The target was a head decoration protein, a type of protein that sits on the outside of bacteriophage capsids. Its binding site was a patch of strands and loops beside a short helix, mixing hydrophobic and charged side chains.

Target sequence: MAETFTYDNLIVGGDVVTDGAVLEAGQNLKRGAVLGKVDATGELKLSDDAATDGSQSVYAILNEDCDASGGAKRCAIIIAGEVNANSLIFGGNHTAASTKDAFRDLGIYLKEGE

Starting minibinder, 73 residues: SPEEEAVKEKAYEILKRNKRLRKKAGLSEEELKKILENPKGNMKKLADFFNRLSEKELESIIRSAERELKAEQ

Computed backbone of the complex, before any changes:
């Protein structure tokens, strides 16, 4: 019988720093989603570079699936460490290349992984 | 040691860049830069700032500094 492994390839190199946050009502996002912060509420949503509410700027990475479709919901986020750029989920026209410098300023280092 | 001093200097550079950490202290990037230009003269402000950070956040700054120094080799 062939053995099958499921790898979580988001976290690279072991340690990340995590924190708690609130995902905005209506968001339903998977682990690896690139989050921005809404200035008025401090709540997070998928970062879209076309937004104007503050969430257009990358802030953190979602560290668990989080379904806030029924209302705002607490979630775990990555605030520092190395992550696999190929495991990220971007909103709008964000890419690993376009967000790399902003993430580095936050202590999040995007790495090419398989 | 020279290695430890290089890590400390890189850690200050990282601290100046990180807007999440600045917001915890209620400081602008410019204000934090001024504080970090003279750490001894601003010891109370630095102590207040670091007291708002978790142990994991402080550790992550050091690890990031070590990572960036290694990448510059």
């Amino acid at each position: 019988m062939a053995e099958t492994f499921t790898y979580d390839n988001l976290i690279v190199g072991g340690d990340v720093v995590t924190d708690g946050a609130v995902l905005e009502a209506g968001q339903n996002l998977k682990r690896g989603a690139v989050l921005g912060k809404v200035d008025a509420t401090g709540e997070l949503k998928l970062s879209d570079d076309a937004a104007t509410d503050g969430s257009q700027s990358v802030y953190a990475i979602l560290n668990e699936d989080c379904d806030a479709s029924g209302g705002a919901k607490r979630c775990a986020i990555i605030i520092a460490g190395e992550v696999n750029a190929n495991s990220l989920i971007f909103g709008g026209n964000h890419t690993a290349a376009s967000t790399k410098d902003a993430f580095r300023d936050l202590g999040i280092y995007l790495k090419e992984g398989e | 040691s020279p290695e430890e001093e290089a890590v400390k200097e890189k850690a200050y550079e990282i601290l100046k860049r990180n807007k999440r950490l600045r917001k915890k202290a209620g400081l602008s990037e410019e204000e934090l830069k001024k504080i970090l230009e003279n750490p001894k003269g601003n010891m109370k402000k630095l102590a207040d700032f670091f007291n708002r950070l978790s142990e994991k956040e402080l550790e992550s700054i050091i690890r990031s500094a070590e990572r960036e120094l290694k990448a510059e080799q």

All structures and binding outcomes here were computed, and none was measured. Every swap was made in the binder, and each variant was built from and compared with the reference, meaning the best design up to that point.

The first variant was Glu68Trp, in the binder's fifth helix. Glu68 formed a salt bridge with target Arg104 and both hydrogen-bonded to and rested against target Tyr109. The mutant was predicted to bind less avidly than the reference. It could not be placed reliably on the target, perhaps because a bulky, neutral indole cannot stand in for a carboxylate pairing with arginine.

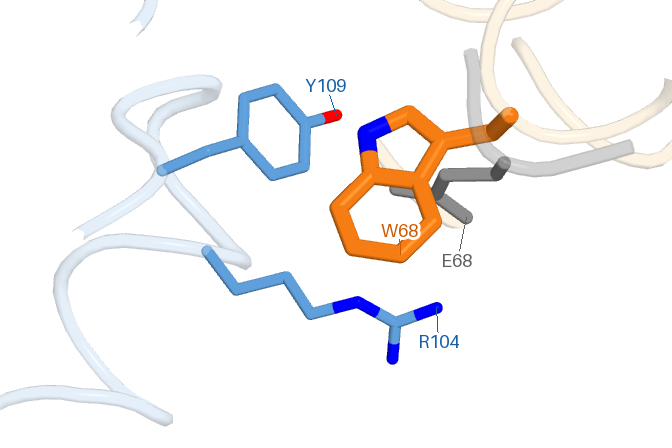
Glu68Trp overlaid on the reference pose near target Arg104 and Tyr109, with the old side chain gray, the new one orange and target residues blue. Each close-up shows one of several predicted models, with close polar atoms joined by dashes; the text counts only contacts that most of the models share.

Arg17Asn changed a first-helix residue that lay against target Asp105 and formed a salt bridge with it, while sitting near the like-charged target Arg104. Predicted association was disfavored relative to the reference. No dependable binding geometry emerged, suggesting that the pairing with Asp105 was worth more than any relief from repulsion.

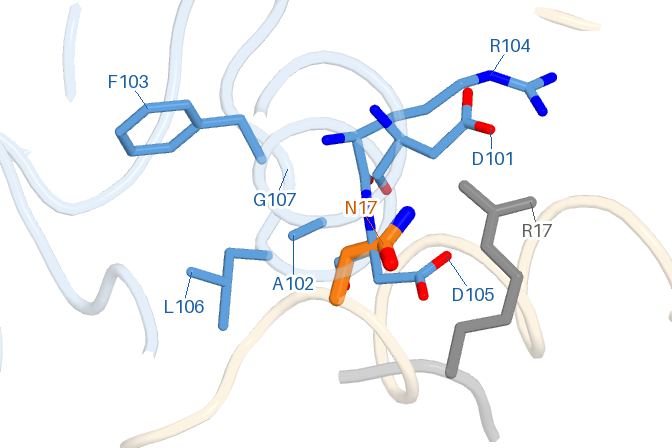
Arg17Asn overlaid on the reference pose beside target Arg104, Asp105 and their neighbors.

Phe49Ile/Ser60Ile/Ala71Glu combined a fourth-helix swap with two in the fifth helix. Ser60 touched target Val17, while Phe49 and Ala71 had no consistent target contact. With these introduced, predicted affinity rose sharply, and this became the reference.

Ile60 now nestled against target Val17, Ile79 and Ala80, Glu71 formed a salt bridge with target Arg104, and Ile49 made no lasting contact. Elsewhere, binder Lys56 and Glu68 gained packing against target Val17 and Arg104 respectively. Binder Arg20 let go of target Leu106, and binder Glu57 was no longer near the like-charged target Asp19. Better hydrophobic coverage and an added charge pair were plausible causes, though the three swaps could not be credited separately.

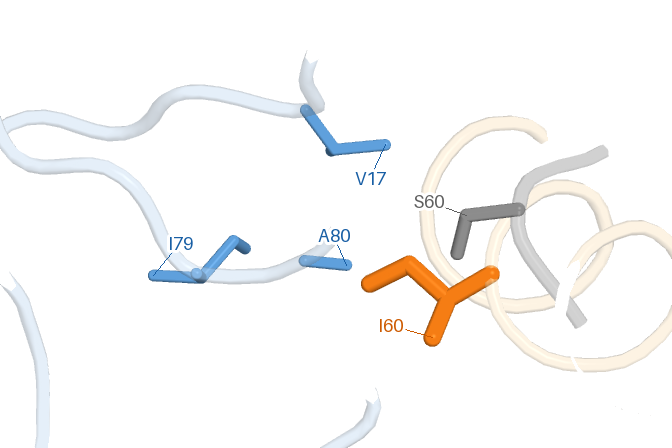
Ser60Ile with target Val17, Ile79 and Ala80.

Ser64Arg/Arg67Ala/Glu71Asp ran along the fifth helix. Ser64 and Arg67 both leaned on target Tyr109, Arg67 also paired with target Glu82 near the like-charged Lys111, and Glu71 paired with target Arg104. Engineered into the reference, the trio greatly loosened predicted binding. The model found no trustworthy placement. Crowding at Tyr109 or lost salt bridges could have been responsible.

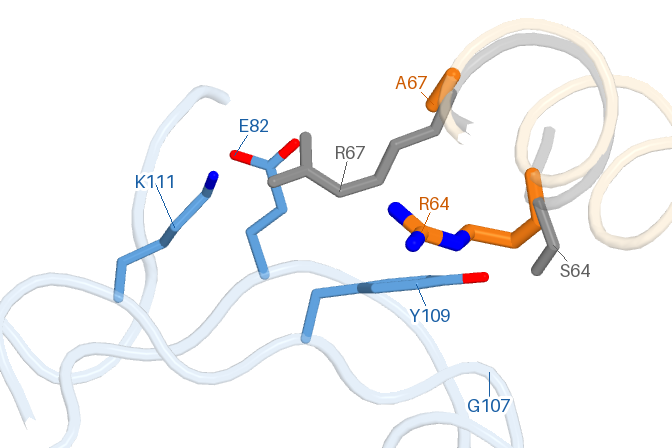
Ser64Arg and Arg67Ala overlaid on the reference pose near target Glu82, Tyr109 and Lys111.

Glu59Leu replaced a fifth-helix residue that only grazed target Val17. The modelled complex was likely tighter than with the reference, and the swap was carried forward. Leu59 had no persistent target contact, so the contacts did not explain the gain.

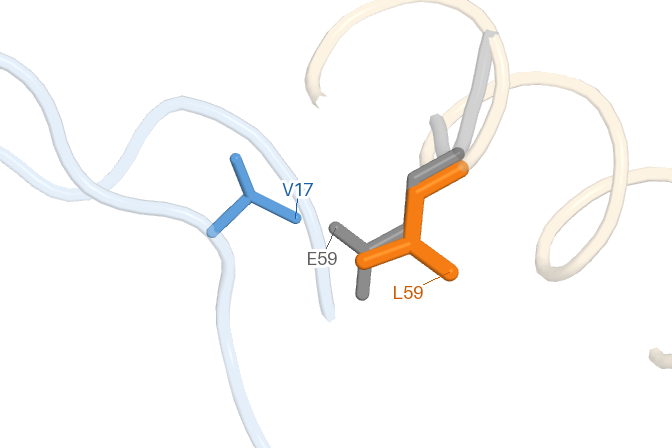
Glu59Leu with target Val17.

Next came Glu68Tyr. Glu68 lay against target Arg104 and Tyr109, with a salt bridge to the first and a hydrogen bond to the second. Predicted binding was severely diminished by the swap, and the binder's position became uncertain. Tyrosine can hydrogen-bond, but like tryptophan it is large and lacks the negative charge that apparently suited this spot.

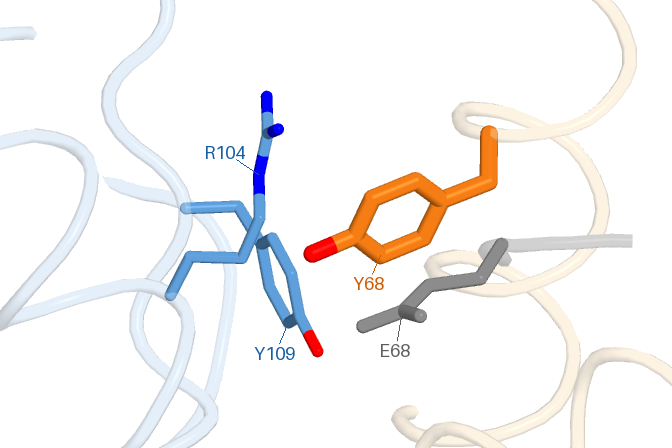
Glu68Tyr with target Arg104 and Tyr109.

Glu71Arg reversed the charge of the binder's other salt-bridge partner for target Arg104. This mutant was expected to bind far less avidly than the reference. It had no reliable docked arrangement, consistent with an attraction to Arg104 turning into repulsion.

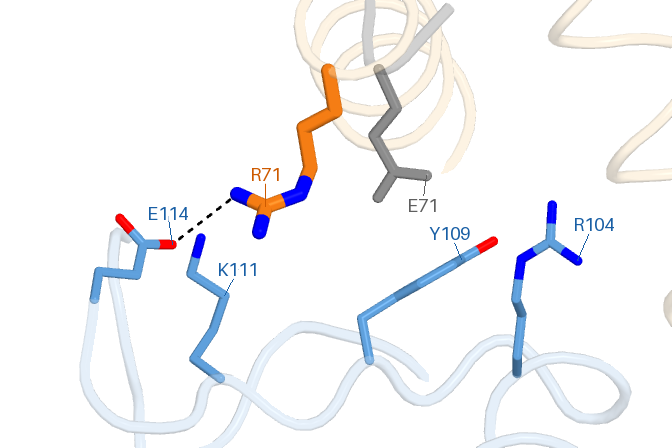
Glu71Arg with target Arg104, Tyr109, Lys111 and Glu114.

Arg17Asn/Ile60Val/Glu68Asp shortened three side chains. Arg17 paired with target Asp105 and hydrogen-bonded to the Arg104 backbone, Ile60 covered target Val17, Ile79 and Ala80, and Glu68 held target Arg104 and Tyr109. Computed association was strongly disfavored relative to the reference. The complex was too uncertain to read contacts from. Arg17Asn had already hurt alone, but its share here was unknown.

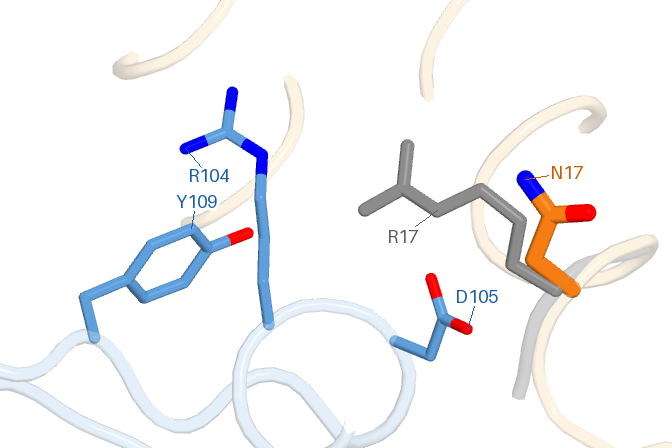
Arg17Asn overlaid on the reference pose near target Arg104, Asp105 and Tyr109.

Arg17Tyr/Ile60Leu/Arg63Asn altered the arginine paired with target Asp105, the isoleucine on the target's hydrophobic patch, and a fifth-helix arginine paired with target Asp15. Predicted affinity fell steeply, with no convincing bound structure. Removing two partners for target aspartates was a likely cause, although leucine's different shape might have contributed.

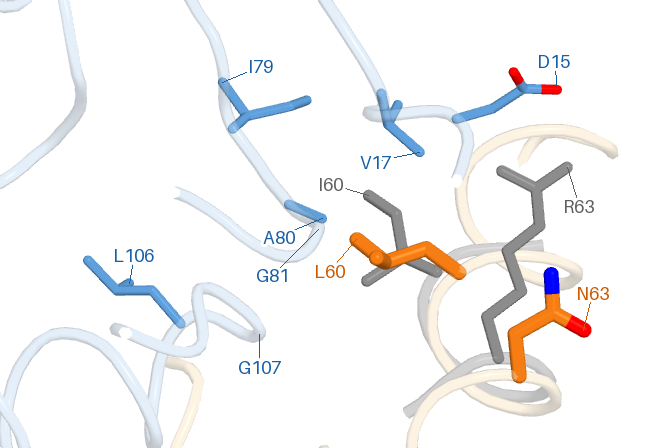
Ile60Leu and Arg63Asn overlaid on the reference pose near target Asp15, Val17, Ile79 and Ala80.

Glu68Gln kept the size of the side chain holding target Arg104 and Tyr109 but removed its charge. In the model, this loosened binding greatly. Gln68 still touched Tyr109, but it lost Arg104 and hydrogen-bonded to target Lys111 instead.

The whole binder shifted. Its Arg17 lost the hydrogen bond to the target Arg104 backbone and its packing against Asp105, and its Arg20 slipped off target Tyr59. New contacts from binder Lys19, Glu57 and Ile60, to target Asp105, Val17 and Asp15 respectively, evidently did not compensate. Together with the aromatic swaps, this pointed to charge as a key requirement at position 68.

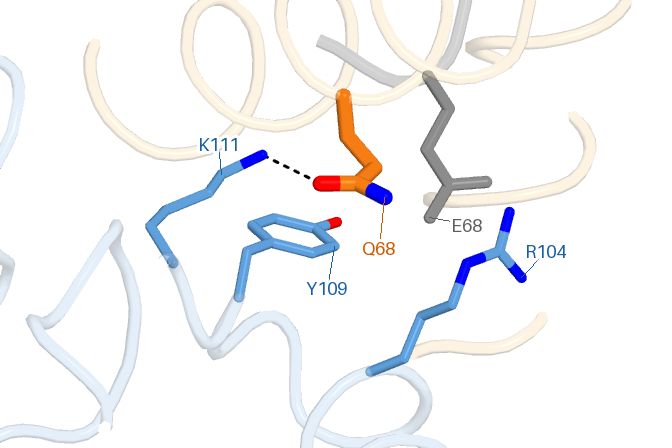
Glu68Gln with target Arg104, Tyr109 and Lys111.

Ile60Val, on its own, trimmed one carbon from the side chain covering target Val17, Ile79 and Ala80. The predicted complex was likely looser than with the reference. Val60 reached the same residues, and binder Lys56 and Leu59 picked up contacts with target Ile79 and Val17 respectively. The contacts offered no clear explanation, though valine may have filled the patch less completely.

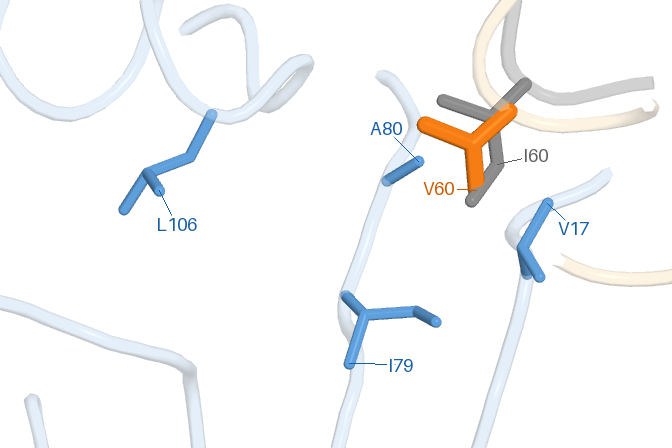
Ile60Val with target Val17, Ile79, Ala80 and Leu106.

Glu71Asp was then examined alone, shortening the acid paired with target Arg104. Modelled binding was diminished by it. Asp71 made no regular target contact, so charge alone seemed insufficient without glutamate's reach.

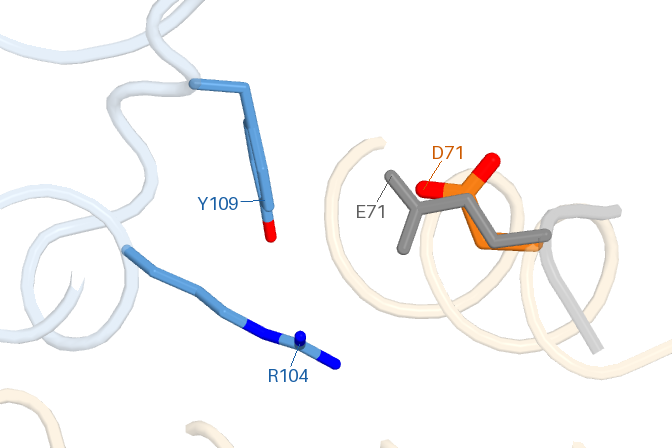
Glu71Asp with target Arg104 and Tyr109.

Ile60Leu/Arg67Ala/Glu68Asp changed the residue on the target's hydrophobic patch, the arginine touching target Glu82 and Tyr109, and the glutamate holding target Arg104 and Tyr109. The mutant was predicted to bind much less avidly than the reference, and its placement was unresolved. Alanine could not keep the Glu82 salt bridge and aspartate may have fallen short of Arg104, but none of these swaps was tried alone.

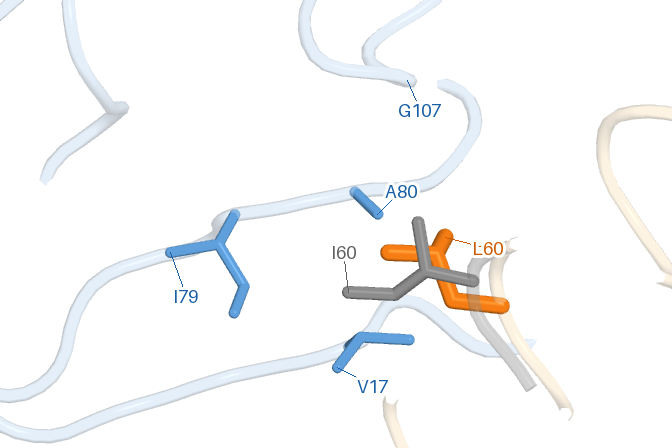
Ile60Leu overlaid on the reference pose near target Val17, Ile79 and Ala80.

Leu27Ile changed a binder loop residue with no sustained target contact. Predicted association was favored over the reference, so this variant took its place. Ile27 did not engage the target either, leaving the improvement unexplained by contacts.

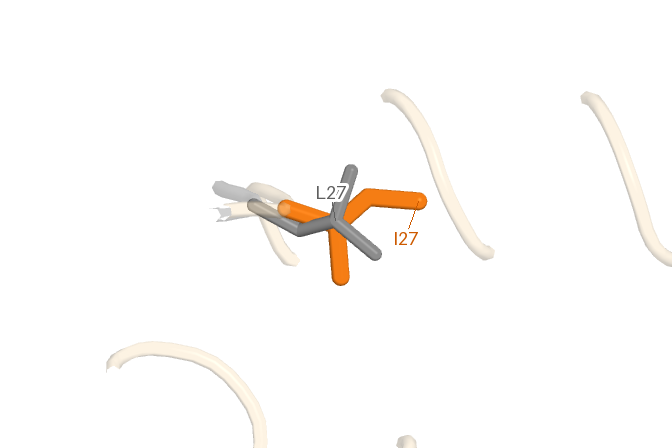
Leu27Ile, with no target residue close enough to be drawn.

In Arg20Val/Ser64Asp/Glu68Asp, the first swap fell in the second helix, where Arg20 lay along target Tyr59 and Ile79 and hydrogen-bonded to their backbones. Ser64 and Glu68 both hydrogen-bonded to target Tyr109, and Glu68 also paired with target Arg104. Computed affinity dropped heavily, and no credible complex was found. Valine's side chain could not make those backbone bonds, but either aspartate could also have been to blame.

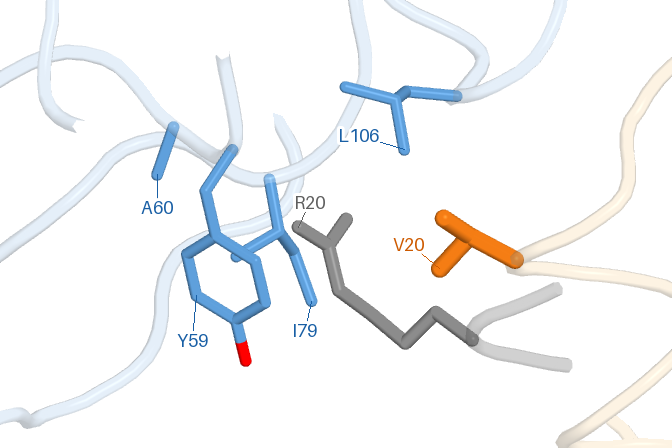
Arg20Val with target Tyr59, Ala60, Ile79 and Leu106.

Ser64Asp by itself replaced the small hydroxyl side chain that touched and hydrogen-bonded to target Tyr109. The swap greatly loosened predicted binding. Asp64 stayed against the tyrosine but lost the hydrogen bond, suggesting that this spot suited a small, neutral polar group better than a charged one.

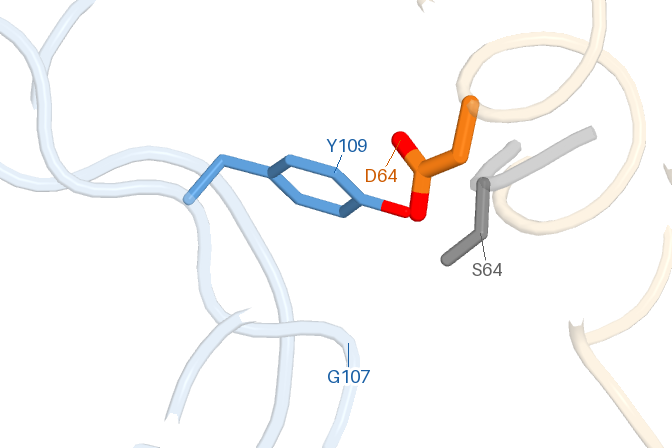
Ser64Asp with target Gly107 and Tyr109.

The best design overall carried Leu27Ile/Phe49Ile/Glu59Leu/Ser60Ile/Ala71Glu. It was predicted to bind far better than the starting design, with a confidently modelled interface.

Final sequence: SPEEEAVKEKAYEILKRNKRLRKKAGISEEELKKILENPKGNMKKLADIFNRLSEKELLIIIRSAERELKEEQ

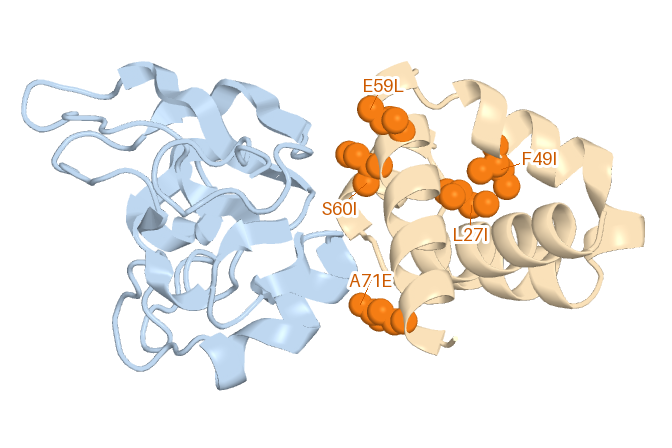
The final complex, with the target pale blue, the binder pale orange and side chains that differ from the start shown as orange spheres.

Overall, the predictions favored a hydrophobic contact surrounded by well-matched polar ones, mostly from the binder's fifth helix. Isoleucine at binder position 60 suited target Val17, Ile79 and Ala80 better than valine did. Glutamates at binder positions 68 and 71 suited target Arg104, and serine at 64 joined Glu68 in hydrogen-bonding to target Tyr109. From the first helix, arginine at 17 was favored opposite target Asp105.

The final model also used binder Arg20 against the backbone of target Tyr59 and Ile79, Arg63 against target Asp15, and Arg67 against target Asp15, Glu82 and Tyr109, though these arginines were only ever swapped in combinations. Binder Asn18 hydrogen-bonded to the target Leu106 backbone and binder Lys56 paired with target Asp19, and neither was varied. Ile27 and Leu59 were favored without steady target contacts.

The predictions argued against neutral or aromatic replacements at binder position 68, a shorter or positive side chain at 71, aspartate at 64, asparagine at 17, and trimming the isoleucine at 60.